# Tuning an antibody Fv against an archaeal DUF3368 protein

The target, a DUF3368 domain-containing protein from Archaea: MKPLIFDATPLIYLGKINFIEKITHFPEEKYTPESVYNEVVVEGKKSGYSEVYLIEKIITKGIINIKMPTNKQYLSHLKENSKIHNGDAQVLALASELYGIALLDDEEARGMAEIEGIEHHGTIYLLLRMKKMGLLTKEETINGLNEMLHNGWRCSTELYAEILKNLQYNIGLTQQ

The starting Fv, numbered sequentially along each chain: VH: EVTLKESGPALVKPTQTLTLTCTFSGFSLSTPLVAVGWIRQPPGKALEWLANIYWNGSKVYNPSLKNRLTISKDTSKNQVVLTMTNMDPVDTATYYCAREYDLAIDVWGQGTMVTVSS VL: DIQMTQSPSSLSASVGDRVTITCLASEDIYDSLAWYQQKPGKAPKLLIYAADTLESGVPSRFSGSGSGTDYTLTISSLQPEDFATYYCQQGKIFPYTFGGGTKVEIK

Folding the sequences together gives this model.
């Protein structure tokens, strides 16, 4: 099984909608780099965001493990040749090194993943996967999607319609 | 066995800078998710959290004291250092260093009493 | 900042009594709450973290409960060695904040 490498956005939104603990049922090894931990937990505690305690628990209990990429030359390559943040670069470098799946939503980071041939999915993939695994009902999945949008997660009208259609017919999961 | 021990001056004059060293053993500050922090307690009063330093070098300060506090670490020596500027008699307290791990401040040093007076 | 209000500020009880100490947070802290015991002249000792999780080596007569803003430390059968001051602490946001303490005196 390919390990899952979490960027900040999937952690934040699954935390905000109170679904983050459901990833304990995913069989893959799960990692996040140090810069993501700092952004979500340390900086999140300075700001008082409610999701921080759930995300902190998942990491401290070892459900998601802290791991840094070891190929510093590749990490530098990613930073120099793109407009991606340090955390996204760490996620991509780690995913490449471990032959894993990068979980990130940022357009620039996803574009770099495509260029580098790194398998990647967004937060919506995790939500839809939870539904497919029976961890969420259709109604809970739709409510979770709408709650993410209310909290600032963005998708096109076309993608939103496709997600709803997928939930009704279970025909082909989106790449997103 | 995890232990922490505070060291520094017992007496400081007003306006001086206090430097406290926490020397610890039985764990490494390079271990992911570990933090070492400082908490103080004025005589007969409640505890006040001051600062944390994390394994990855991240630092957090109590906002009420942010301009006066500096925290640093030397992972090779198993030490964390707190510097507090412009000391005042109201800063008289027992100063503790403590480890944070697994959602808790789980191990505390014995504390060191610091008196600020002329 | 999150204010932590402890009650009572002090209490007296006999050996064997059930003792309850309460801690009220000024906002929801999502079970990010710890309890400490401090004996005179000693450092605090962790008893309970994550609202209800007993620290290793702590006697089972200590228990934590509550959620949201309201949390409770219970000593089911008070022992002579439980004479101490007890503090709650929230870890949801920085700065971490402590309750004012509850002094437990043994009759």
């Amino acid at each position: 099984m390919k390990p899952l490498i979490f960027d900040a956005t999937p952690l934040i939104y699954l935390g905000k909608i109170n679904f983050i603990e459901k990833i304990t049922h995913f069989p893959e090894e799960k990692y996040t780099p140090e810069s993501v931990y700092n952004e979500v937990v340390v900086e999140g505690k300075k700001s008082g965001y409610s999701e921080v305690y759930l995300i902190e628990k998942i990491i401290t209990k070892g459900i998601i493990n802290i791991k840094m990429p070891t190929n510093k030359q590749y990490l530098s390559h990613l930073k120099e040749n793109s407009k991606i943040h340090n955390g996204d670069a760490q996620v991509l470098a780690l995913a490449s090194e471990l032959y894993g799946i990068a979980l990130l939503d940022d357009e620039e980071a996803r574009g770099m993943a495509e260029i580098e041939g790194i398998e990647h999915h967004g937060t919506i993939y995790l939500l839809l996967r939870m539904k497919k695994m029976g961890l969420l009902t259709k109604e809970e999945t739709i409510n979770g999607l709408n709650e993410m949008l209310h909290n600032g997660w963005r998708c096109s009208t076309e993608l939103y319609a496709e997600i709803l259609k997928n939930l009704q017919y279970n025909i082909g999961l989106t790449q997103q | 066995e995890v232990t922490l021990k505070e060291s520094g001056p017992a007496l400081v004059k007003p306006t001086q800078t206090l430097t406290l060293t926490c020397t610890f053993s039985g764990f490494s500050l390079s271990t992911p998710l570990v933090a070492v922090g400082w908490i103080r307690q004025p005589p007969g009063k409640a505890l006040e959290w001051l600062a944390n330093i994390y394994w990855n070098g991240s630092k957090v300060y109590n906002p009420s004291l942010k301009n006066r506090l500096t925290i640093s670490k030397d992972t090779s020596k198993n030490q964390v250092v707190l510097t507090m500027t412009n000391m005042d008699p109201v800063d008289t307290a027992t100063y503790y260093c403590a480890r944070e791990y697994d959602l808790a401040i789980d191990v505390w040093g014995q504390g060191t009493m610091v008196t600020v007076s002329s | 900042d999150i204010q932590m209000t402890q009650s009572p500020s002090s209490l007296s009880a006999s050996v064997g009594d059930r003792v309850t100490i309460t801690c009220l947070a000024s906002e929801d802290i999502y079970d990010s709450l710890a309890w400490y015991q401090q004996k005179p002249g000693k450092a605090p000792k962790l008893l309970i973290y994550a609202a209800d999780t007993l620290e290793s080596g702590v006697p089972s007569r200590f228990s934590g409960s509550g959620s949201g803003t309201d949390y409770t430390l219970t000593i089911s059968s008070l022992q002579p060695e439980d004479f101490a001051t007890y503090y709650c602490q929230q870890g949801k946001i920085f700065p971490y904040t402590f309750g004012g303490g509850t002094k437990v005196e043994i009759k």

Every structure and binding effect described here is computed, not measured.

## Round 1

Heavy-chain S58V comes with light-chain Y30D/Y96L. Initially, heavy-chain Ser58 hydrogen-bonds to target Asn38, light-chain Tyr30 rests against target Ser50 and Tyr53, and light-chain Tyr96 hydrogen-bonds to target Lys45.

With all three included, the binder is predicted to fall far short of the starting design, which stays. No reliable bound arrangement emerges. Losing two hydrogen bonds and an aromatic contact may be too much at once.

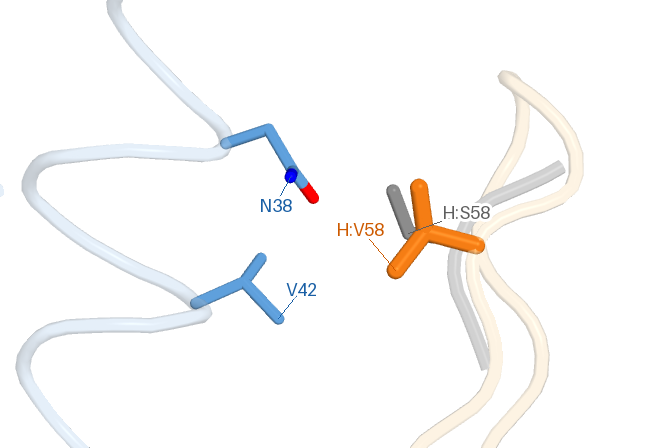
Heavy-chain S58V laid onto the earlier pose near target Asn38 and Val42, with the old side chain gray, the new one orange and target residues blue. Each close-up shows one of several predicted models, with close polar atoms joined by dashes; some don't hold up in repeat predictions, and the text doesn't count them.

## Round 2

Consider heavy-chain D102N with light-chain S32Y/L33V. Heavy-chain Asp102 only grazes target Thr60, and neither light-chain residue makes a steady contact.

Predicted affinity rises, and all three replacements are kept. Light-chain Tyr32 lies against target Lys45 and Tyr53 and hydrogen-bonds to target Glu56, while the other two new residues make no lasting contact. Heavy-chain Leu33 loses target Ile66, and heavy-chain Glu100 no longer sits close to the similarly charged target Glu56. Tyrosine plausibly spans a gap that serine cannot, though its contribution is not isolated.

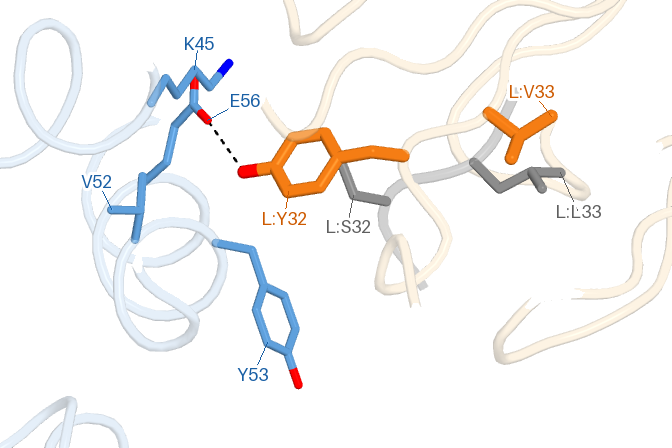
Light-chain S32Y/L33V with target Lys45, Val52, Tyr53 and Glu56.

## Round 3

The replacements are heavy-chain W55N/L103Y. Heavy-chain Trp55 hydrogen-bonds to target Glu34 and lies against it and target Tyr37. Heavy-chain Leu103 contacts target Glu56 and Thr60.

Modelled binding deteriorates sharply, and the pair is dropped. The variant cannot be placed with confidence. Asparagine may be too small to replace the indole ring, or tyrosine may fit poorly against the target helix.

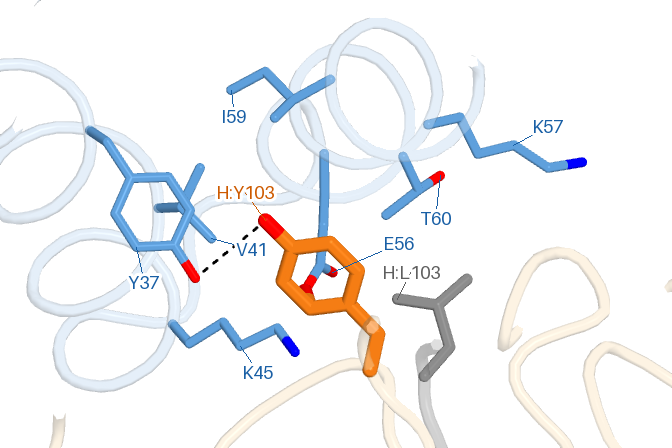
Heavy-chain L103Y with target Tyr37, Glu56, Lys57, Ile59 and Thr60.

## Round 4

Heavy-chain E100K reverses the charge of a CDR-H3 residue that just brushes target Lys45.

As long as it carries this replacement, the binder is expected to underperform the best design so far, so glutamate stays. The new lysine forms a salt bridge with target Glu56 but also approaches target Lys45, while heavy-chain Asn102 gains contact with target Thr60. Repulsion between the lysines may outweigh the salt bridge.

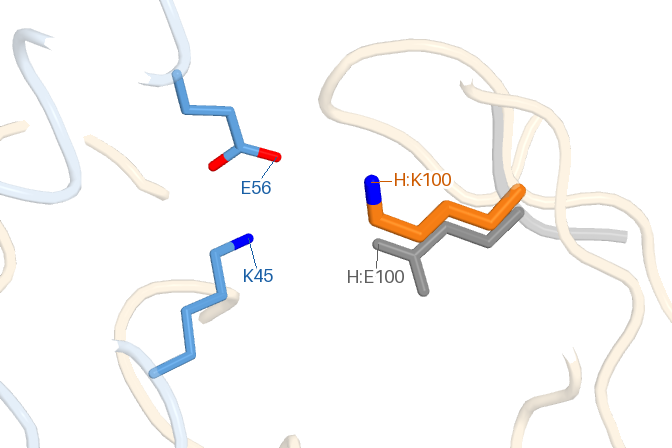
Heavy-chain E100K with target Lys45 and Glu56.

## Round 5

Take light-chain I93K, in CDR-L3, where isoleucine sits against target Gly48.

Computed affinity rises above that of the best design so far, and the lysine is carried forward. It touches target Ser47 and Gly48, and neighbouring light-chain Lys92 now contacts that glycine and hydrogen-bonds to its backbone. A target helix ends here, and the exposed carbonyls at a helix's C-terminal end may suit a positive charge.

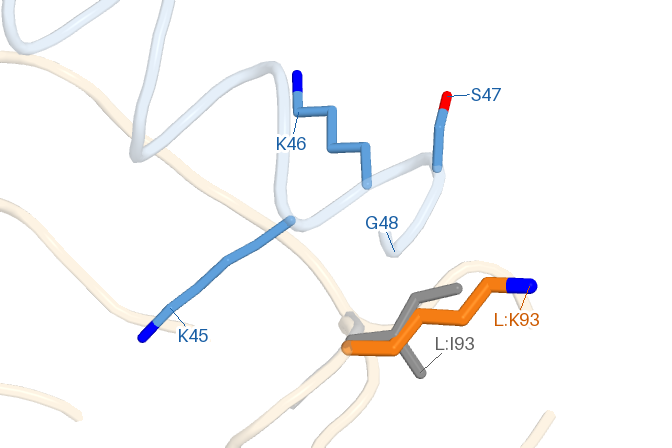
Light-chain I93K with target Lys45, Lys46, Ser47 and Gly48.

## Round 6

Light-chain K93D puts a short acidic side chain where lysine contacts target Ser47 and Gly48.

Predicted binding weakens greatly, so lysine remains. Aspartate only skims target Lys45 and Gly48. Contacts also vanish between heavy-chain Tyr54 and target Val42, light-chain Tyr32 and target Lys45, and light-chain Lys92 and target Gly48. The nearby target lysines might seem to invite an acid, but reach and the helix end may matter more.

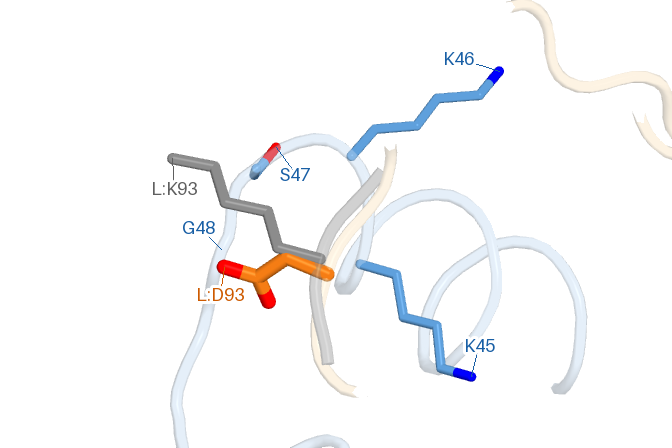
Light-chain K93D with target Lys45, Lys46, Ser47 and Gly48.

## Round 7

Heavy-chain W55L is paired with light-chain Y32V. The tryptophan covers target Glu34, Tyr37 and Ile66, hydrogen-bonding to the first. The tyrosine contacts target Lys45 and Tyr53 and hydrogen-bonds to target Glu56.

With both included, the binder is predicted to trail the best design so far badly, and neither is kept. No dependable pose is found. Smaller aliphatic side chains probably cannot replace rings that offer both broad surfaces and hydrogen bonds, though the two effects cannot be separated.

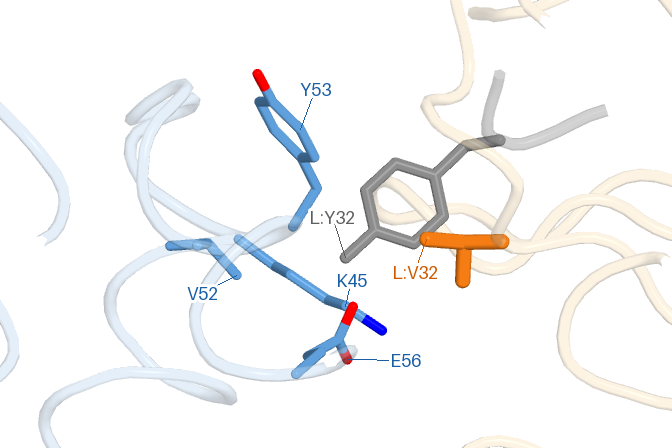
Light-chain Y32V with target Lys45, Val52, Tyr53 and Glu56.

## Round 8

Consider light-chain Y96L alone. The tyrosine, in CDR-L3, hydrogen-bonds to target Lys45.

Predicted affinity is lowered, and tyrosine stays. Leucine makes no steady target contact. It is shorter and has no hydroxyl, so the missing hydrogen bond is the likely cost.

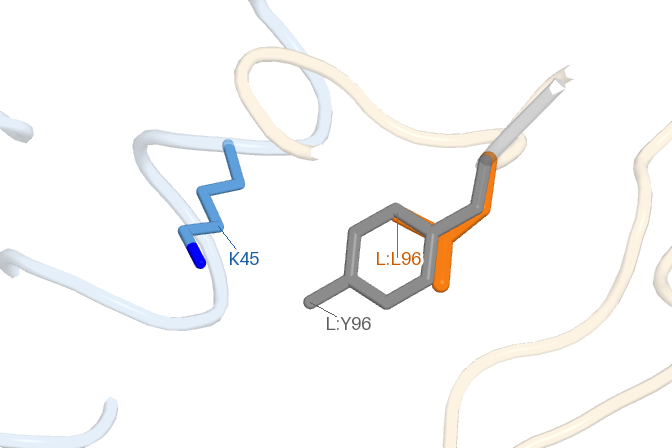
Light-chain Y96L with target Lys45.

## Round 9

Heavy-chain S58F/N102R enlarges two side chains. The serine hydrogen-bonds to target Asn38, and the asparagine scarcely reaches target Thr60.

Computed binding deteriorates steeply, and the pair is discarded. Heavy-chain Phe58 spreads over target Asn38, Val42, Glu43 and Lys46, while heavy-chain Asn56 picks up a hydrogen bond to target Asn38. Heavy-chain Arg102 meets target Thr60, which heavy-chain Leu103 loses. The added bulk may disturb the existing fit even as it creates contacts.

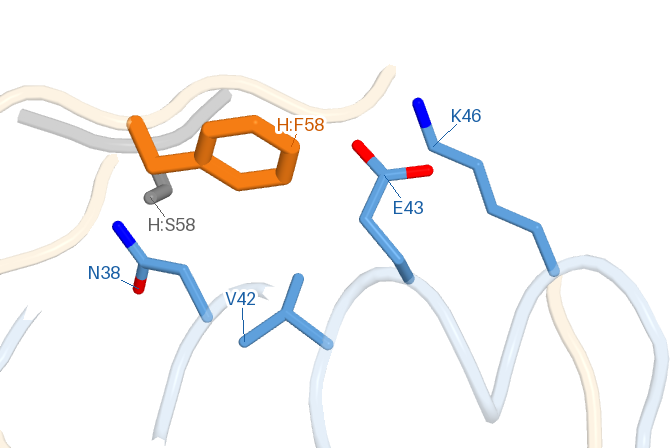
Heavy-chain S58F with target Asn38, Val42, Glu43 and Lys46.

## Round 10

Heavy-chain S58H accompanies light-chain Y96Q. The original residues hydrogen-bond to target Asn38 and Lys45, respectively.

As long as both are present, the binder is expected to do far worse than the best design so far, which stands. Histidine contacts target Asn38, Val42 and Glu43, hydrogen-bonding to the last, and heavy-chain Asn56 bonds to target Asn38. Glutamine has no stable partner. Losing the bond to target Lys45 probably hurts, as in round 8, while histidine's share is unclear.

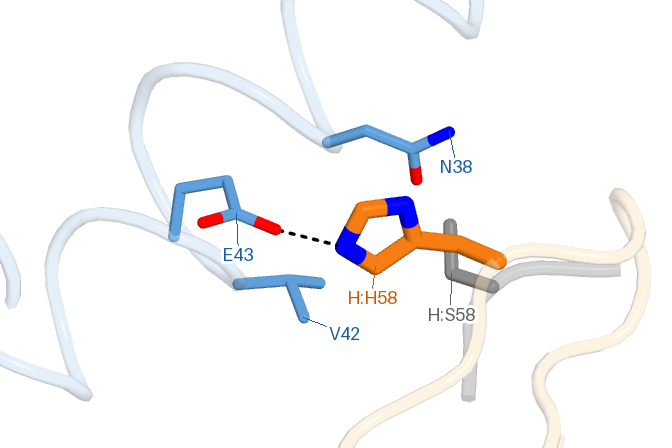
Heavy-chain S58H with target Asn38, Val42 and Glu43.

## Round 11

Take heavy-chain N56E/S58T with light-chain Y32L. Heavy-chain Asn56 touches target Glu34, heavy-chain Ser58 bonds to target Asn38, and light-chain Tyr32 engages target Lys45, Tyr53 and Glu56.

Modelled affinity drops greatly, and the set is rejected. With no trustworthy pose, explanations are tentative: the new glutamate may repel target Glu34, and leucine cannot reproduce the tyrosine's hydrogen bond.

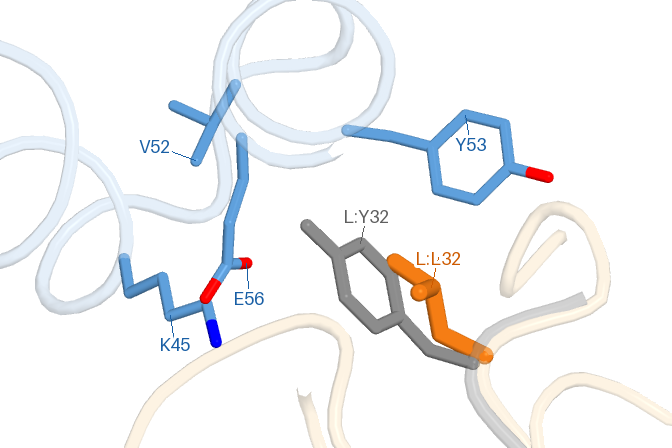
Light-chain Y32L laid onto the earlier pose, with target Lys45, Val52, Tyr53 and Glu56.

## Round 12

The replacements are heavy-chain N56D/S58E/L103Y. Beforehand, the asparagine touches target Glu34, the serine bonds to target Asn38, and the leucine rests on target Glu56 and Thr60.

Predicted binding becomes much poorer, and none is retained. The bound arrangement is uncertain. Added acids near target Glu34 may be unfavorable, and the tyrosine shared with round 3 is also suspect, though neither idea is tested alone.

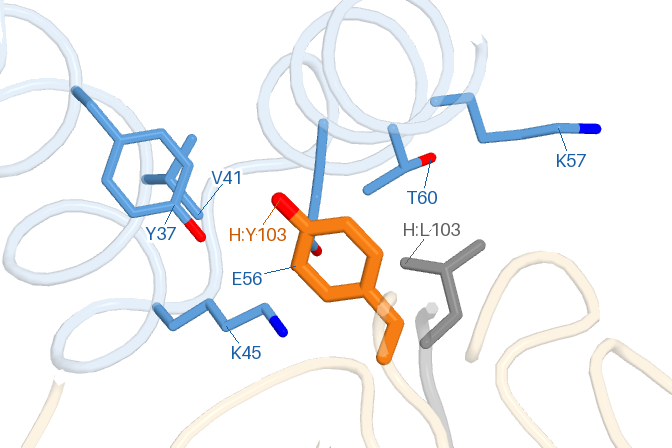
Heavy-chain L103Y laid onto the earlier pose, with target Tyr37, Glu56, Lys57 and Thr60.

## Round 13

Heavy-chain S58V/L103M changes the serine bonded to target Asn38 and the leucine lying against target Glu56 and Thr60.

With this pair included, the binder is predicted to outbind the best design so far, and both are kept. Heavy-chain Met103 extends across target Tyr53, Glu56, Lys57 and Thr60. Heavy-chain Val58 nestles against target Asn38, which now hydrogen-bonds to heavy-chain Asn56. Flexible methionine may follow the helix better than leucine, while valine may add contact without crowding. Either could drive the gain. Valine also appears in round 1, a reminder that a group's result does not judge each member.

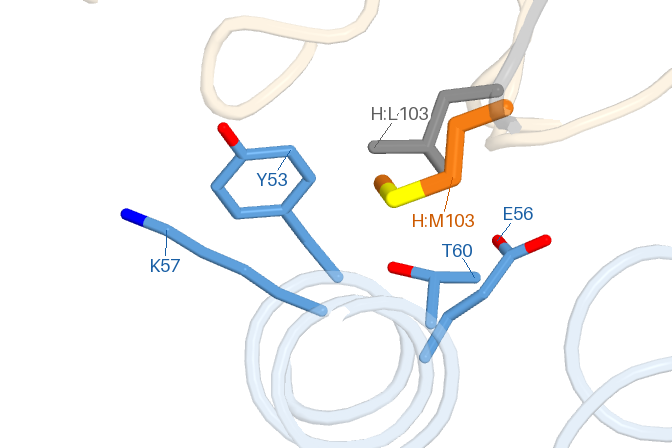
Heavy-chain L103M with target Tyr53, Glu56, Lys57 and Thr60.

## Round 14

Consider light-chain F94I/Y96H. The phenylalanine contacts target Val42, Lys45 and Lys46 and shares a backbone-to-backbone hydrogen bond with target Lys45. The tyrosine also bonds to that lysine.

Computed affinity falls far below that of the best design so far, so both original residues stay. Isoleucine keeps the backbone bond and both lysine contacts but loses target Val42. Histidine hardly reaches target Lys45, and heavy-chain Val60 loses target Lys46. The smaller side chains probably loosen the hold on this helix.

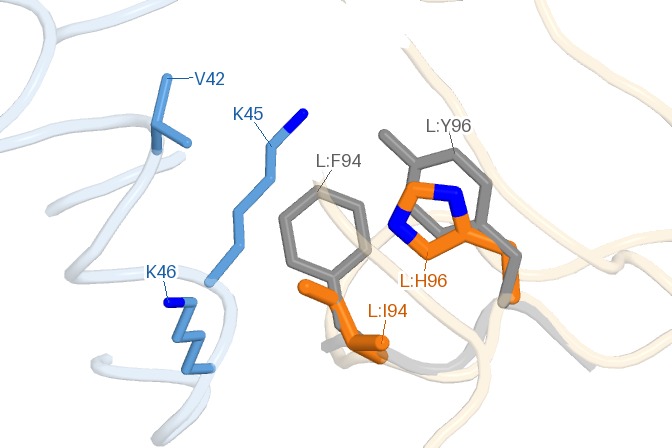
Light-chain F94I/Y96H with target Val42, Lys45 and Lys46.

## Round 15

Heavy-chain N102L places a hydrophobic side chain where asparagine lightly brushes target Thr60.

Predicted binding deteriorates, and asparagine stays. Leucine does settle against target Thr60, so the contacts do not explain the decline.

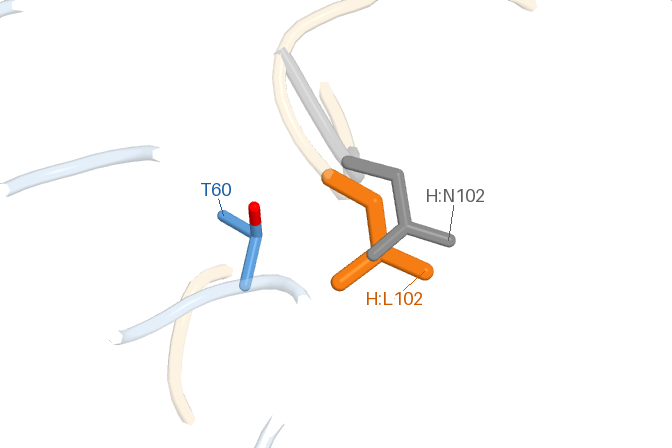
Heavy-chain N102L with target Thr60.

## What this target wants

The best design overall comes from round 13 and carries heavy-chain S58V/D102N/L103M and light-chain S32Y/L33V/I93K. It is predicted to bind far better than the start, with a confidently modelled interface.

Its sequence: VH: EVTLKESGPALVKPTQTLTLTCTFSGFSLSTPLVAVGWIRQPPGKALEWLANIYWNGVKVYNPSLKNRLTISKDTSKNQVVLTMTNMDPVDTATYYCAREYNMAIDVWGQGTMVTVSS VL: DIQMTQSPSSLSASVGDRVTITCLASEDIYDYVAWYQQKPGKAPKLLIYAADTLESGVPSRFSGSGSGTDYTLTISSLQPEDFATYYCQQGKKFPYTFGGGTKVEIK

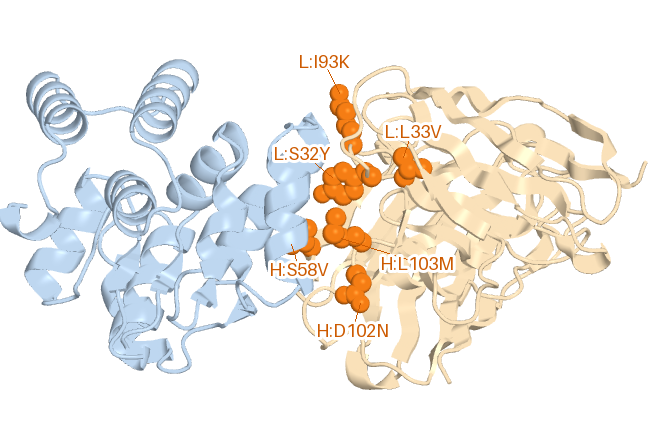
The whole final complex, with the target pale blue, the binder pale orange and side chains that differ from the start as orange spheres.

On the light chain, the predictions favor aromatic residues around target Lys45: Tyr32, which also reaches target Tyr53 and Glu56, Phe94, which covers target Val42, and the hydrogen-bonding Tyr96. Of these, only light-chain Tyr96 is tested alone. At light-chain position 93, by the helix end, they prefer lysine to isoleucine and strongly disfavor aspartate.

On the heavy chain, they favor Trp55 against target Glu34 and Tyr37, neutral Asn56 and a compact residue at 58 beside target Asn38, and a flexible hydrophobic residue at 103 along the target helix from Tyr53 to Thr60. These preferences rest on combined replacements and are less certain.

The predictions argue against shrinking the interface aromatics and against lysine at heavy-chain 100 or leucine at heavy-chain 102. More tentatively, they discourage acids at heavy-chain 56 and bulky rings at heavy-chain 58 or 103.